Designing a nanobody against PTS lactose/cellobiose transporter subunit IIA

Our target is PTS lactose/cellobiose transporter subunit IIA from Rossellomorea marisflavi: MLSMEENAFAIILKGGNGKSFAMEAIREAKNGNIDKAHALMNKASAELVAAHHLQSDMIRNEVNGTPQPISLLLIHAQDHLMNALTVKDMAGEMIDMYDKMNQGGLLRG

We start from this nanobody, numbered sequentially rather than by an antibody scheme: QVQLVESGGGLVQPGRSLRLSCAASGYTFGFSYMAWYRQAPGKQRELVASIFEGFLTRYADSVKGRFTISRDNGKNTVYLQMNSLKPEDTAVYYCNVRDPYYWGQGTQVTVSS

This is the structural model for those sequences.
Amino acid sequence: MLSMEENAFAIILKGGNGKSFAMEAIREAKNGNIDKAHALMNKASAELVAAHHLQSDMIRNEVNGTPQPISLLLIHAQDHLMNALTVKDMAGEMIDMYDKMNQGGLLRG
Amino acid sequence: QVQLVESGGGLVQPGRSLRLSCAASGYTFGFSYMAWYRQAPGKQRELVASIFEGFLTRYADSVKGRFTISRDNGKNTVYLQMNSLKPEDTAVYYCNVRDPYYWGQGTQVTVSS
Repeated sequence: MLSMEENAFAIILKGGNGKSFAMEAIREAKNGNIDKAHALMNKASAELVAAHHLQSDMIRNEVNGTPQPISLLLIHAQDHLMNALTVKDMAGEMIDMYDKMNQGGLLRG
Repeated sequence: QVQLVESGGGLVQPGRSLRLSCAASGYTFGFSYMAWYRQAPGKQRELVASIFEGFLTRYADSVKGRFTISRDNGKNTVYLQMNSLKPEDTAVYYCNVRDPYYWGQGTQVTVSS
């Protein structure tokens, strides 16, 4: 069982990984590499699912009568997770937009 | 492609200092997590220090107070300042970004009389 601090650091790491993969996916789509962009989005999703699972476990424990104290570290971890989820969702829309542009012959270089 | 180039390793006497650096290159949009791991002969690779966003640092208990991880503002270069080196710090030191995905080739640090 990981401590609250260890869970918070894991959420920050995996959230950061997810955000970074999503941002790289946008770059690949911008360069016309749509299949690679989707592969990176799959990696982003895997990291964010793992981060969300850690947070969900903490919430489940709280509801079941073992609440964790709130700390700035935990709040920071939650901020990273929610930010990363938003970035991933927006990256998906941007990749769709670049894919459409690529099909129309608008992406060069 | 992401490439990591470590430097700064070498042979030093106990009690001395070394500063490792790792430059990440390739077209990636910002690394939020950067870390140093080490692996001694016959041992598993272990986390030495990590840094998130240039300020949130973690250290292995065995190096706490002796080693300092730091990072250039807005750049993909991470440093490990190693003070008061001991023979048990002897290992290959690896730079890591986006754990566990990207690793450097390693730099040897040997602390010996």

Every structure here, and every effect of a sequence change, is predicted by computation rather than measured.

The first trial is R98→Y, in the nanobody's CDR3. The arginine lies against target N17, S20 and F21 and forms a salt bridge with E24. The variant is predicted to bind worse, and the starting design remains the incumbent. The tyrosine cannot be placed reliably, but a neutral ring cannot form that salt bridge, which may explain the loss.

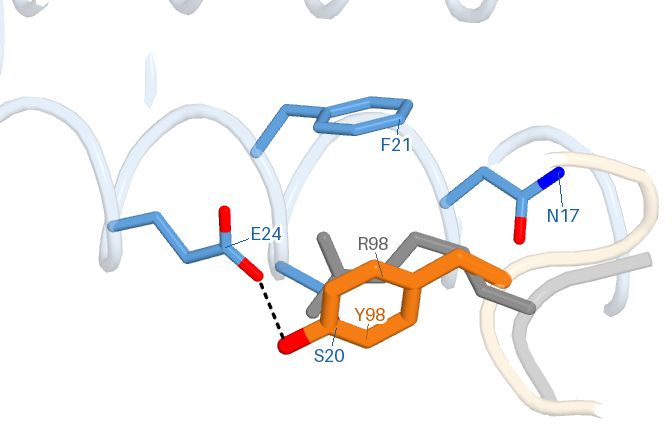
R98→Y, with the old side chain in gray, the new one in orange, and target N17, S20, F21 and E24 in blue. Throughout, dashed lines are the polar contacts of just the one model drawn; some don't hold up in repeat predictions, and the text doesn't count them.

Next comes L56→V + D99→T. In CDR2, L56 touches target F9 and L73; in CDR3, D99 touches target L13 and has a backbone hydrogen bond with N17. Computed binding goes down sharply, leaving no dependable pose. Valine may be too short, or threonine may disturb the loop, and we cannot separate the two.

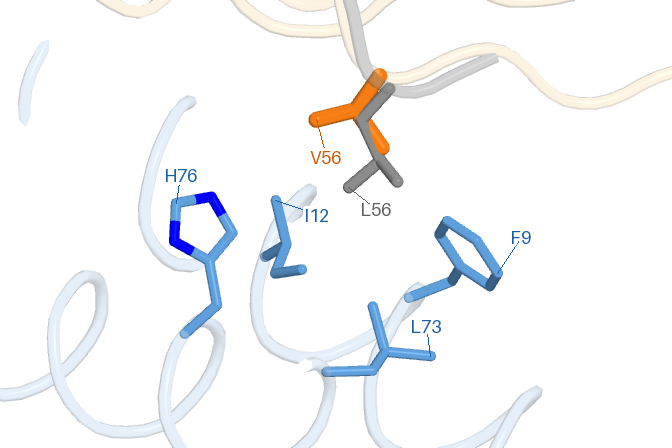
L56→V, overlaid on the incumbent's pose, with target F9, I12, L73 and H76.

Now take Y33→F + L56→F. Y33, in CDR1, rests against target L13, while L56 meets target F9 and L73. The calculation strongly disfavors this pair, and its contacts are uncertain. The cause could be crowding at position 56, the missing hydroxyl at 33, or both.

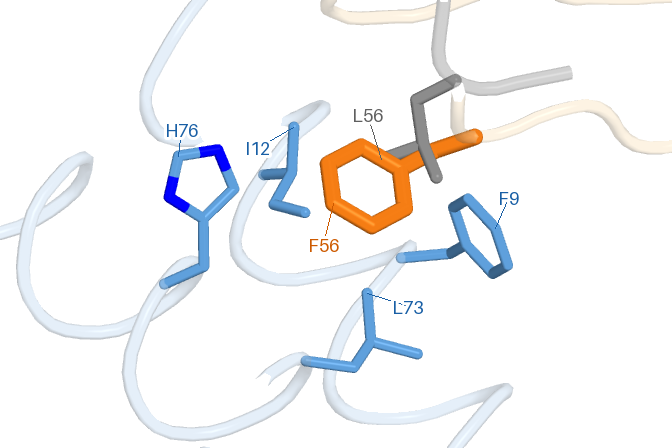
L56→F beside target F9, I12, L73 and H76.

With Y101→I we replace a CDR3 tyrosine that contacts target F21 and E47 and hydrogen-bonds to the latter. This is predicted to be very damaging. No clear pose emerges, but isoleucine has neither ring nor hydroxyl, and either may be missed here.

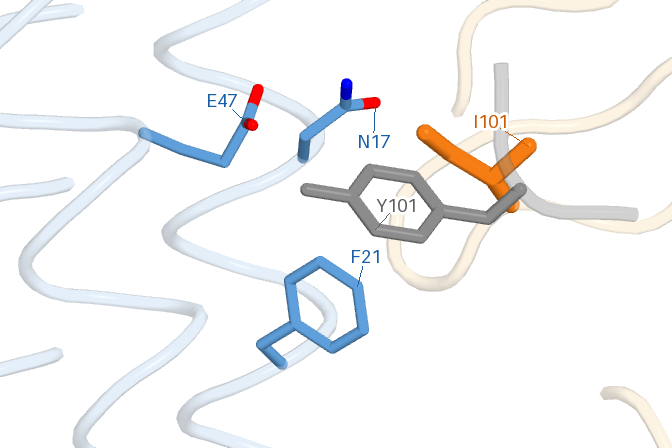
Y101→I, overlaid on the incumbent's pose, with target N17, F21 and E47.

The fifth trial is F29→W + R98→Y. F29, in CDR1, sits against target M23, and R98 spans target N17, S20, F21 and E24. The pair is predicted to destabilize the complex, and its placement is unresolved. Since R98→Y was disfavored alone, we learn little about the tryptophan.

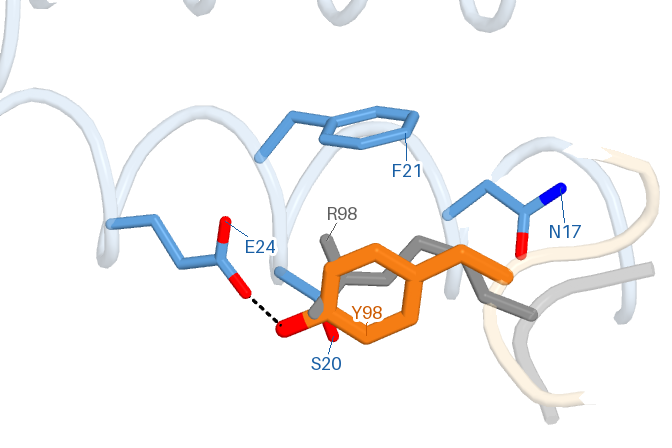
R98→Y among target N17, S20, F21 and E24.

What about D99→I? This is the aspartate that touches target L13 and shares a backbone hydrogen bond with N17. The variant is predicted to bind far worse, with no trustworthy geometry. A backbone bond needs no particular side chain, so perhaps aspartate supports a loop shape that the beta-branched isoleucine, and possibly the earlier threonine, upsets.

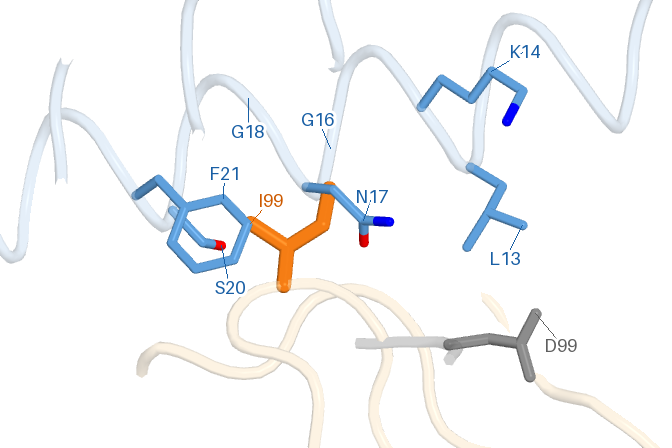
D99→I, overlaid on the incumbent's pose, with target residues including L13, G16 and N17.

We turn to F52→Y in CDR2, where the phenylalanine contacts target I12 and H80. Computed binding goes up, and this variant becomes the incumbent. The tyrosine keeps I12, leaves H80, and meets target F9 and L13. Plausibly, accommodating the hydroxyl settles the ring more fully onto this hydrophobic stretch of helix.

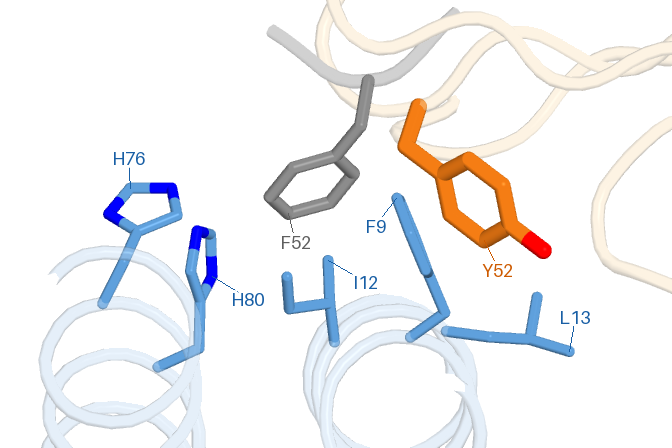
F52→Y with target F9, I12, L13, H76 and H80.

On that background we have L56→I + R98→G. L56 now touches only target F9, while R98 still lies along N17, S20 and F21 and pairs with E24. The combination is heavily disfavored by the calculation and cannot be positioned with confidence. Glycine gives up the whole charged side chain and loosens the loop, a likely cost, though the isoleucine may contribute.

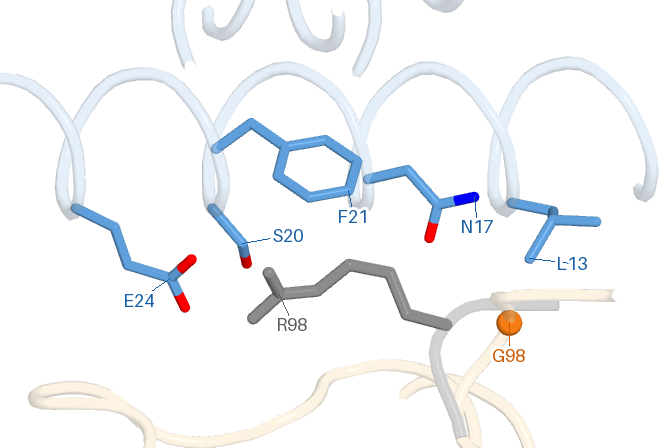
R98→G, overlaid on the incumbent's pose, with target L13, N17, S20, F21 and E24.

The ninth trial, S32→Y, enlarges a CDR1 serine that only grazes target G16 and N17. Computed binding is essentially unchanged, so the incumbent keeps its serine. The tyrosine reaches target G16, K19 and H80 and hydrogen-bonds to K19, and binder G30 gains a backbone hydrogen bond to target S20. These contacts do not explain the lack of a gain.

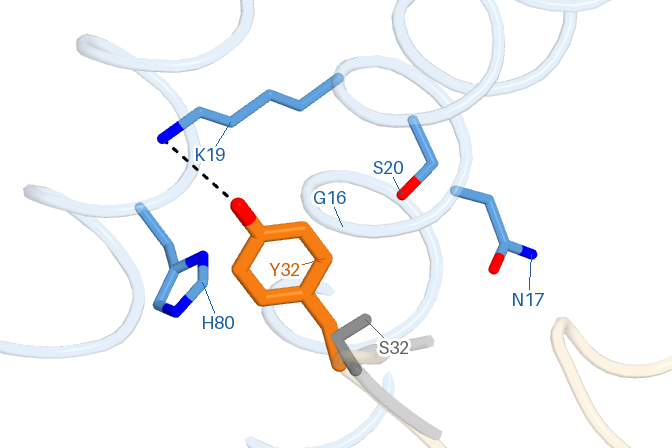
S32→Y near target G16, N17, K19, S20 and H80.

Consider E53→L. This CDR2 glutamate lies against target H76 and H80 and hydrogen-bonds to both. The change is predicted to destabilize the complex severely. We have no reliable pose, but leucine cannot accept hydrogen bonds, which suggests that the histidines favor a polar partner.

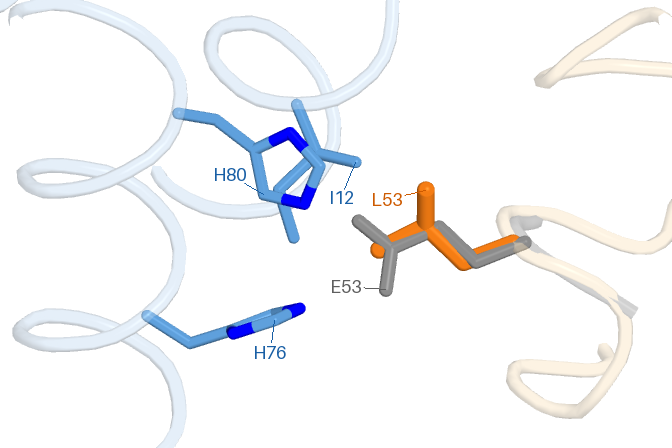
E53→L, overlaid on the incumbent's pose, with target I12, H76 and H80.

Then comes E53→D + D99→T, altering both that partner of the histidines and the aspartate beside target L13 and N17. Computed binding falls steeply, and the new contacts cannot be read. Aspartate at 53 keeps the charge but may lack the reach. However, D99→T also appeared in an earlier strongly disfavored pair, so we cannot single out length.

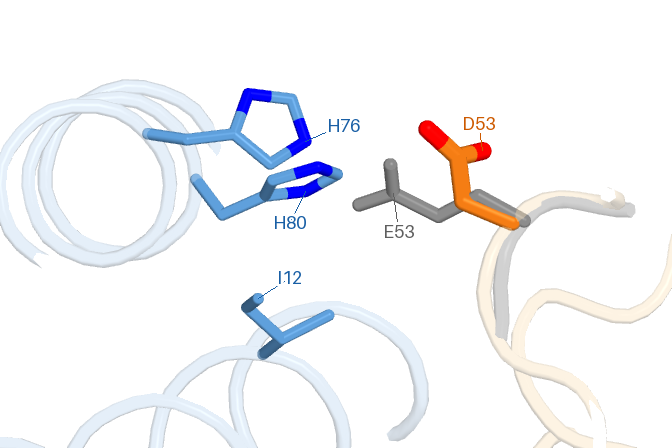
E53→D, overlaid on the incumbent's pose, with target I12, H76 and H80.

The twelfth trial is Y27→H + Y102→D. In CDR1, Y27 leans on target E24; in CDR3, Y102 just brushes target F21. The pair is predicted to be advantageous, and both changes join Y52 in the incumbent. H27 touches target E24 and R27, while D102 makes no lasting contact. New hydrogen bonds appear too: backbone bonds from binder Q1 to target E24 and from binder F29 to target S20, and a bond from binder R98 to S20. The smaller histidine may let the loops settle closer, but neither change was tried alone.

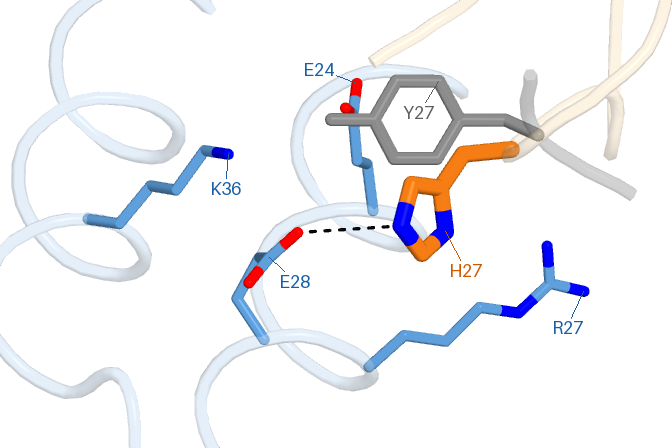
Y27→H with target E24, R27, E28 and K36.

Now F29→W + R98→Y returns on this background. F29 touches target M23, R98 retains its contacts and its salt bridge with target E24, and both hydrogen-bond to target S20. The variant is predicted to bind much worse, and no convincing pose results. Losing arginine's charge and hydrogen bonding is again a plausible cause, with the tryptophan's share unknown.

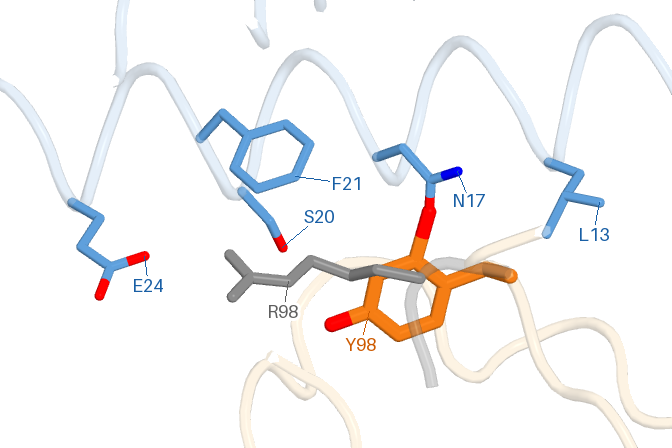
R98→Y beside target L13, N17, S20, F21 and E24.

Next is F29→P + Y33→L, both in CDR1. F29 has its contact with target M23 and its backbone bond to S20, and Y33 covers target L13. The calculation disfavors the pair. L33 still reaches L13, but P29 loses steady contact with the target. Binder E53 lets go of target H80, and binder Y101 of target K43, although binder Y52 gains contact and a hydrogen bond with target H76. Proline is rigid and lacks a backbone NH, so it may reshape the loop and shift the wider interface, though the leucine could also matter.

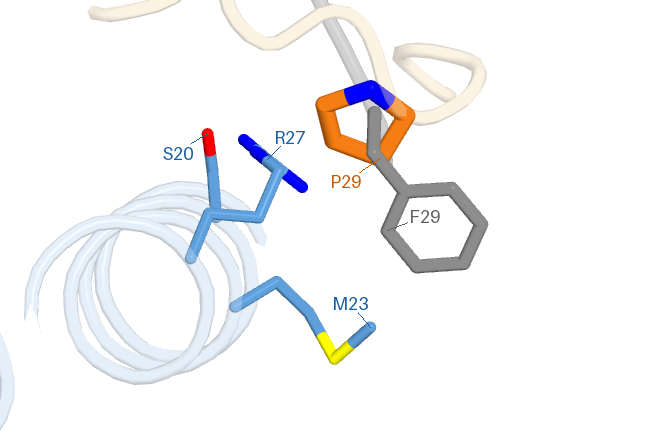
F29→P near target S20, M23 and R27.

With H27→L we replace the binder histidine that touches target E24 and R27. The change is predicted to be tolerated, with no real gain, and the incumbent stands. Leucine keeps E24 but not R27, and the backbone hydrogen bonds of binder Q1 and F29 disappear. Apparently neither those bonds nor the histidine itself is essential.

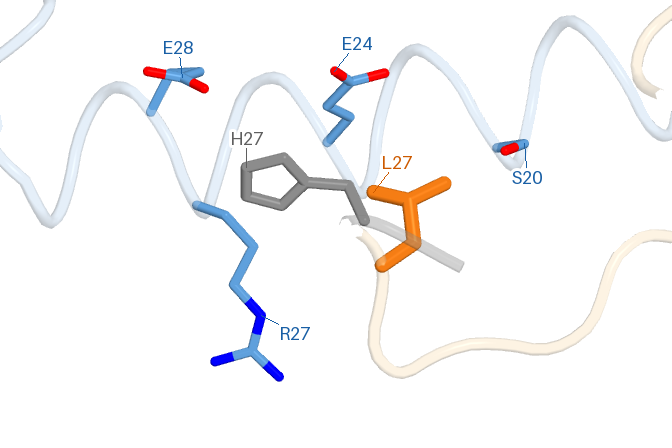
H27→L with target S20, E24, R27 and E28.

The sixteenth trial, F29→L + Y33→F, revisits the binder residue at target M23 and S20 and the one at target L13. Computed binding holds about level, and neither change is kept. L29 loses M23 but preserves the backbone bond to S20, and F33 still covers L13. The M23 contact and the hydroxyl at 33 thus look dispensable, which casts suspicion on L56→F in the third trial, although the background differs.

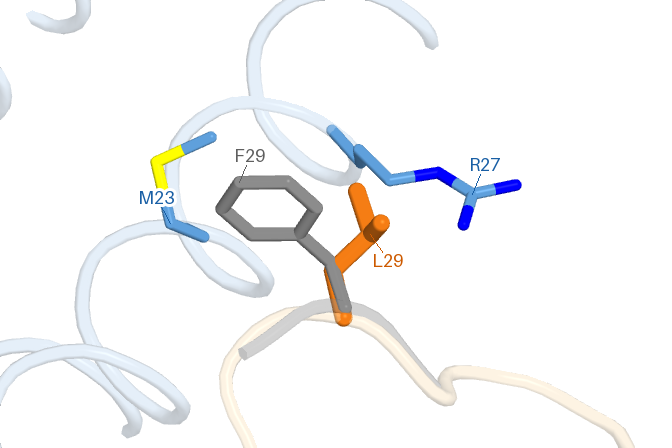
F29→L beside target M23 and R27.

The best design overall carries Y27→H + F52→Y + Y102→D. It is predicted to bind far better than the starting nanobody, with moderate confidence in the modelled interface. Its sequence is: QVQLVESGGGLVQPGRSLRLSCAASGHTFGFSYMAWYRQAPGKQRELVASIYEGFLTRYADSVKGRFTISRDNGKNTVYLQMNSLKPEDTAVYYCNVRDPYDWGQGTQVTVSS

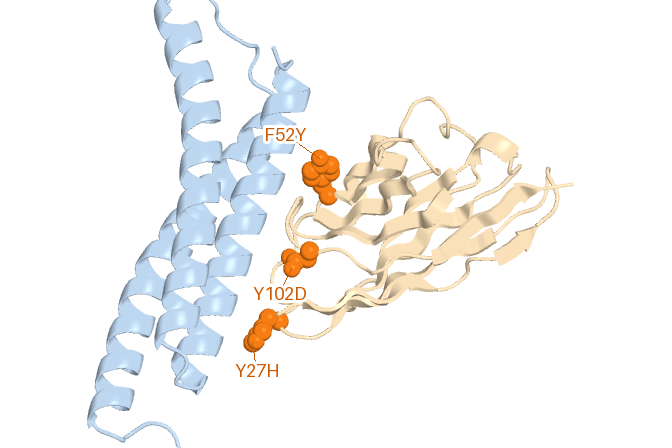
The final complex, with the target in pale blue, the binder in pale orange, and the side chains that differ from the start as orange spheres.

So what does this target want? The predictions favor polar anchors around a hydrophobic patch. On the binder, that means glutamate at 53 for target H76 and H80, arginine at 98 for target S20, F21 and E24, aspartate at 99 beside target L13 and N17, and tyrosine at 101 for target F21 and E47. For the patch formed by target F9, I12 and L13, they favor tyrosine over phenylalanine at 52, supported by an aromatic ring at 33 and by binder L56 and R58. Leucine is the cautious choice at 56, since its replacements were disfavored but only ever tried in pairs.

Histidine at 27 and aspartate at 102 are favored together, and leucine appears acceptable at 27 or 29. The predictions argue against replacing the anchors at 53, 99 and 101 with aliphatic side chains, against removing the charge at 98, and, less certainly, against proline at 29. Added bulk at 32 reaches more of the target without raising computed binding.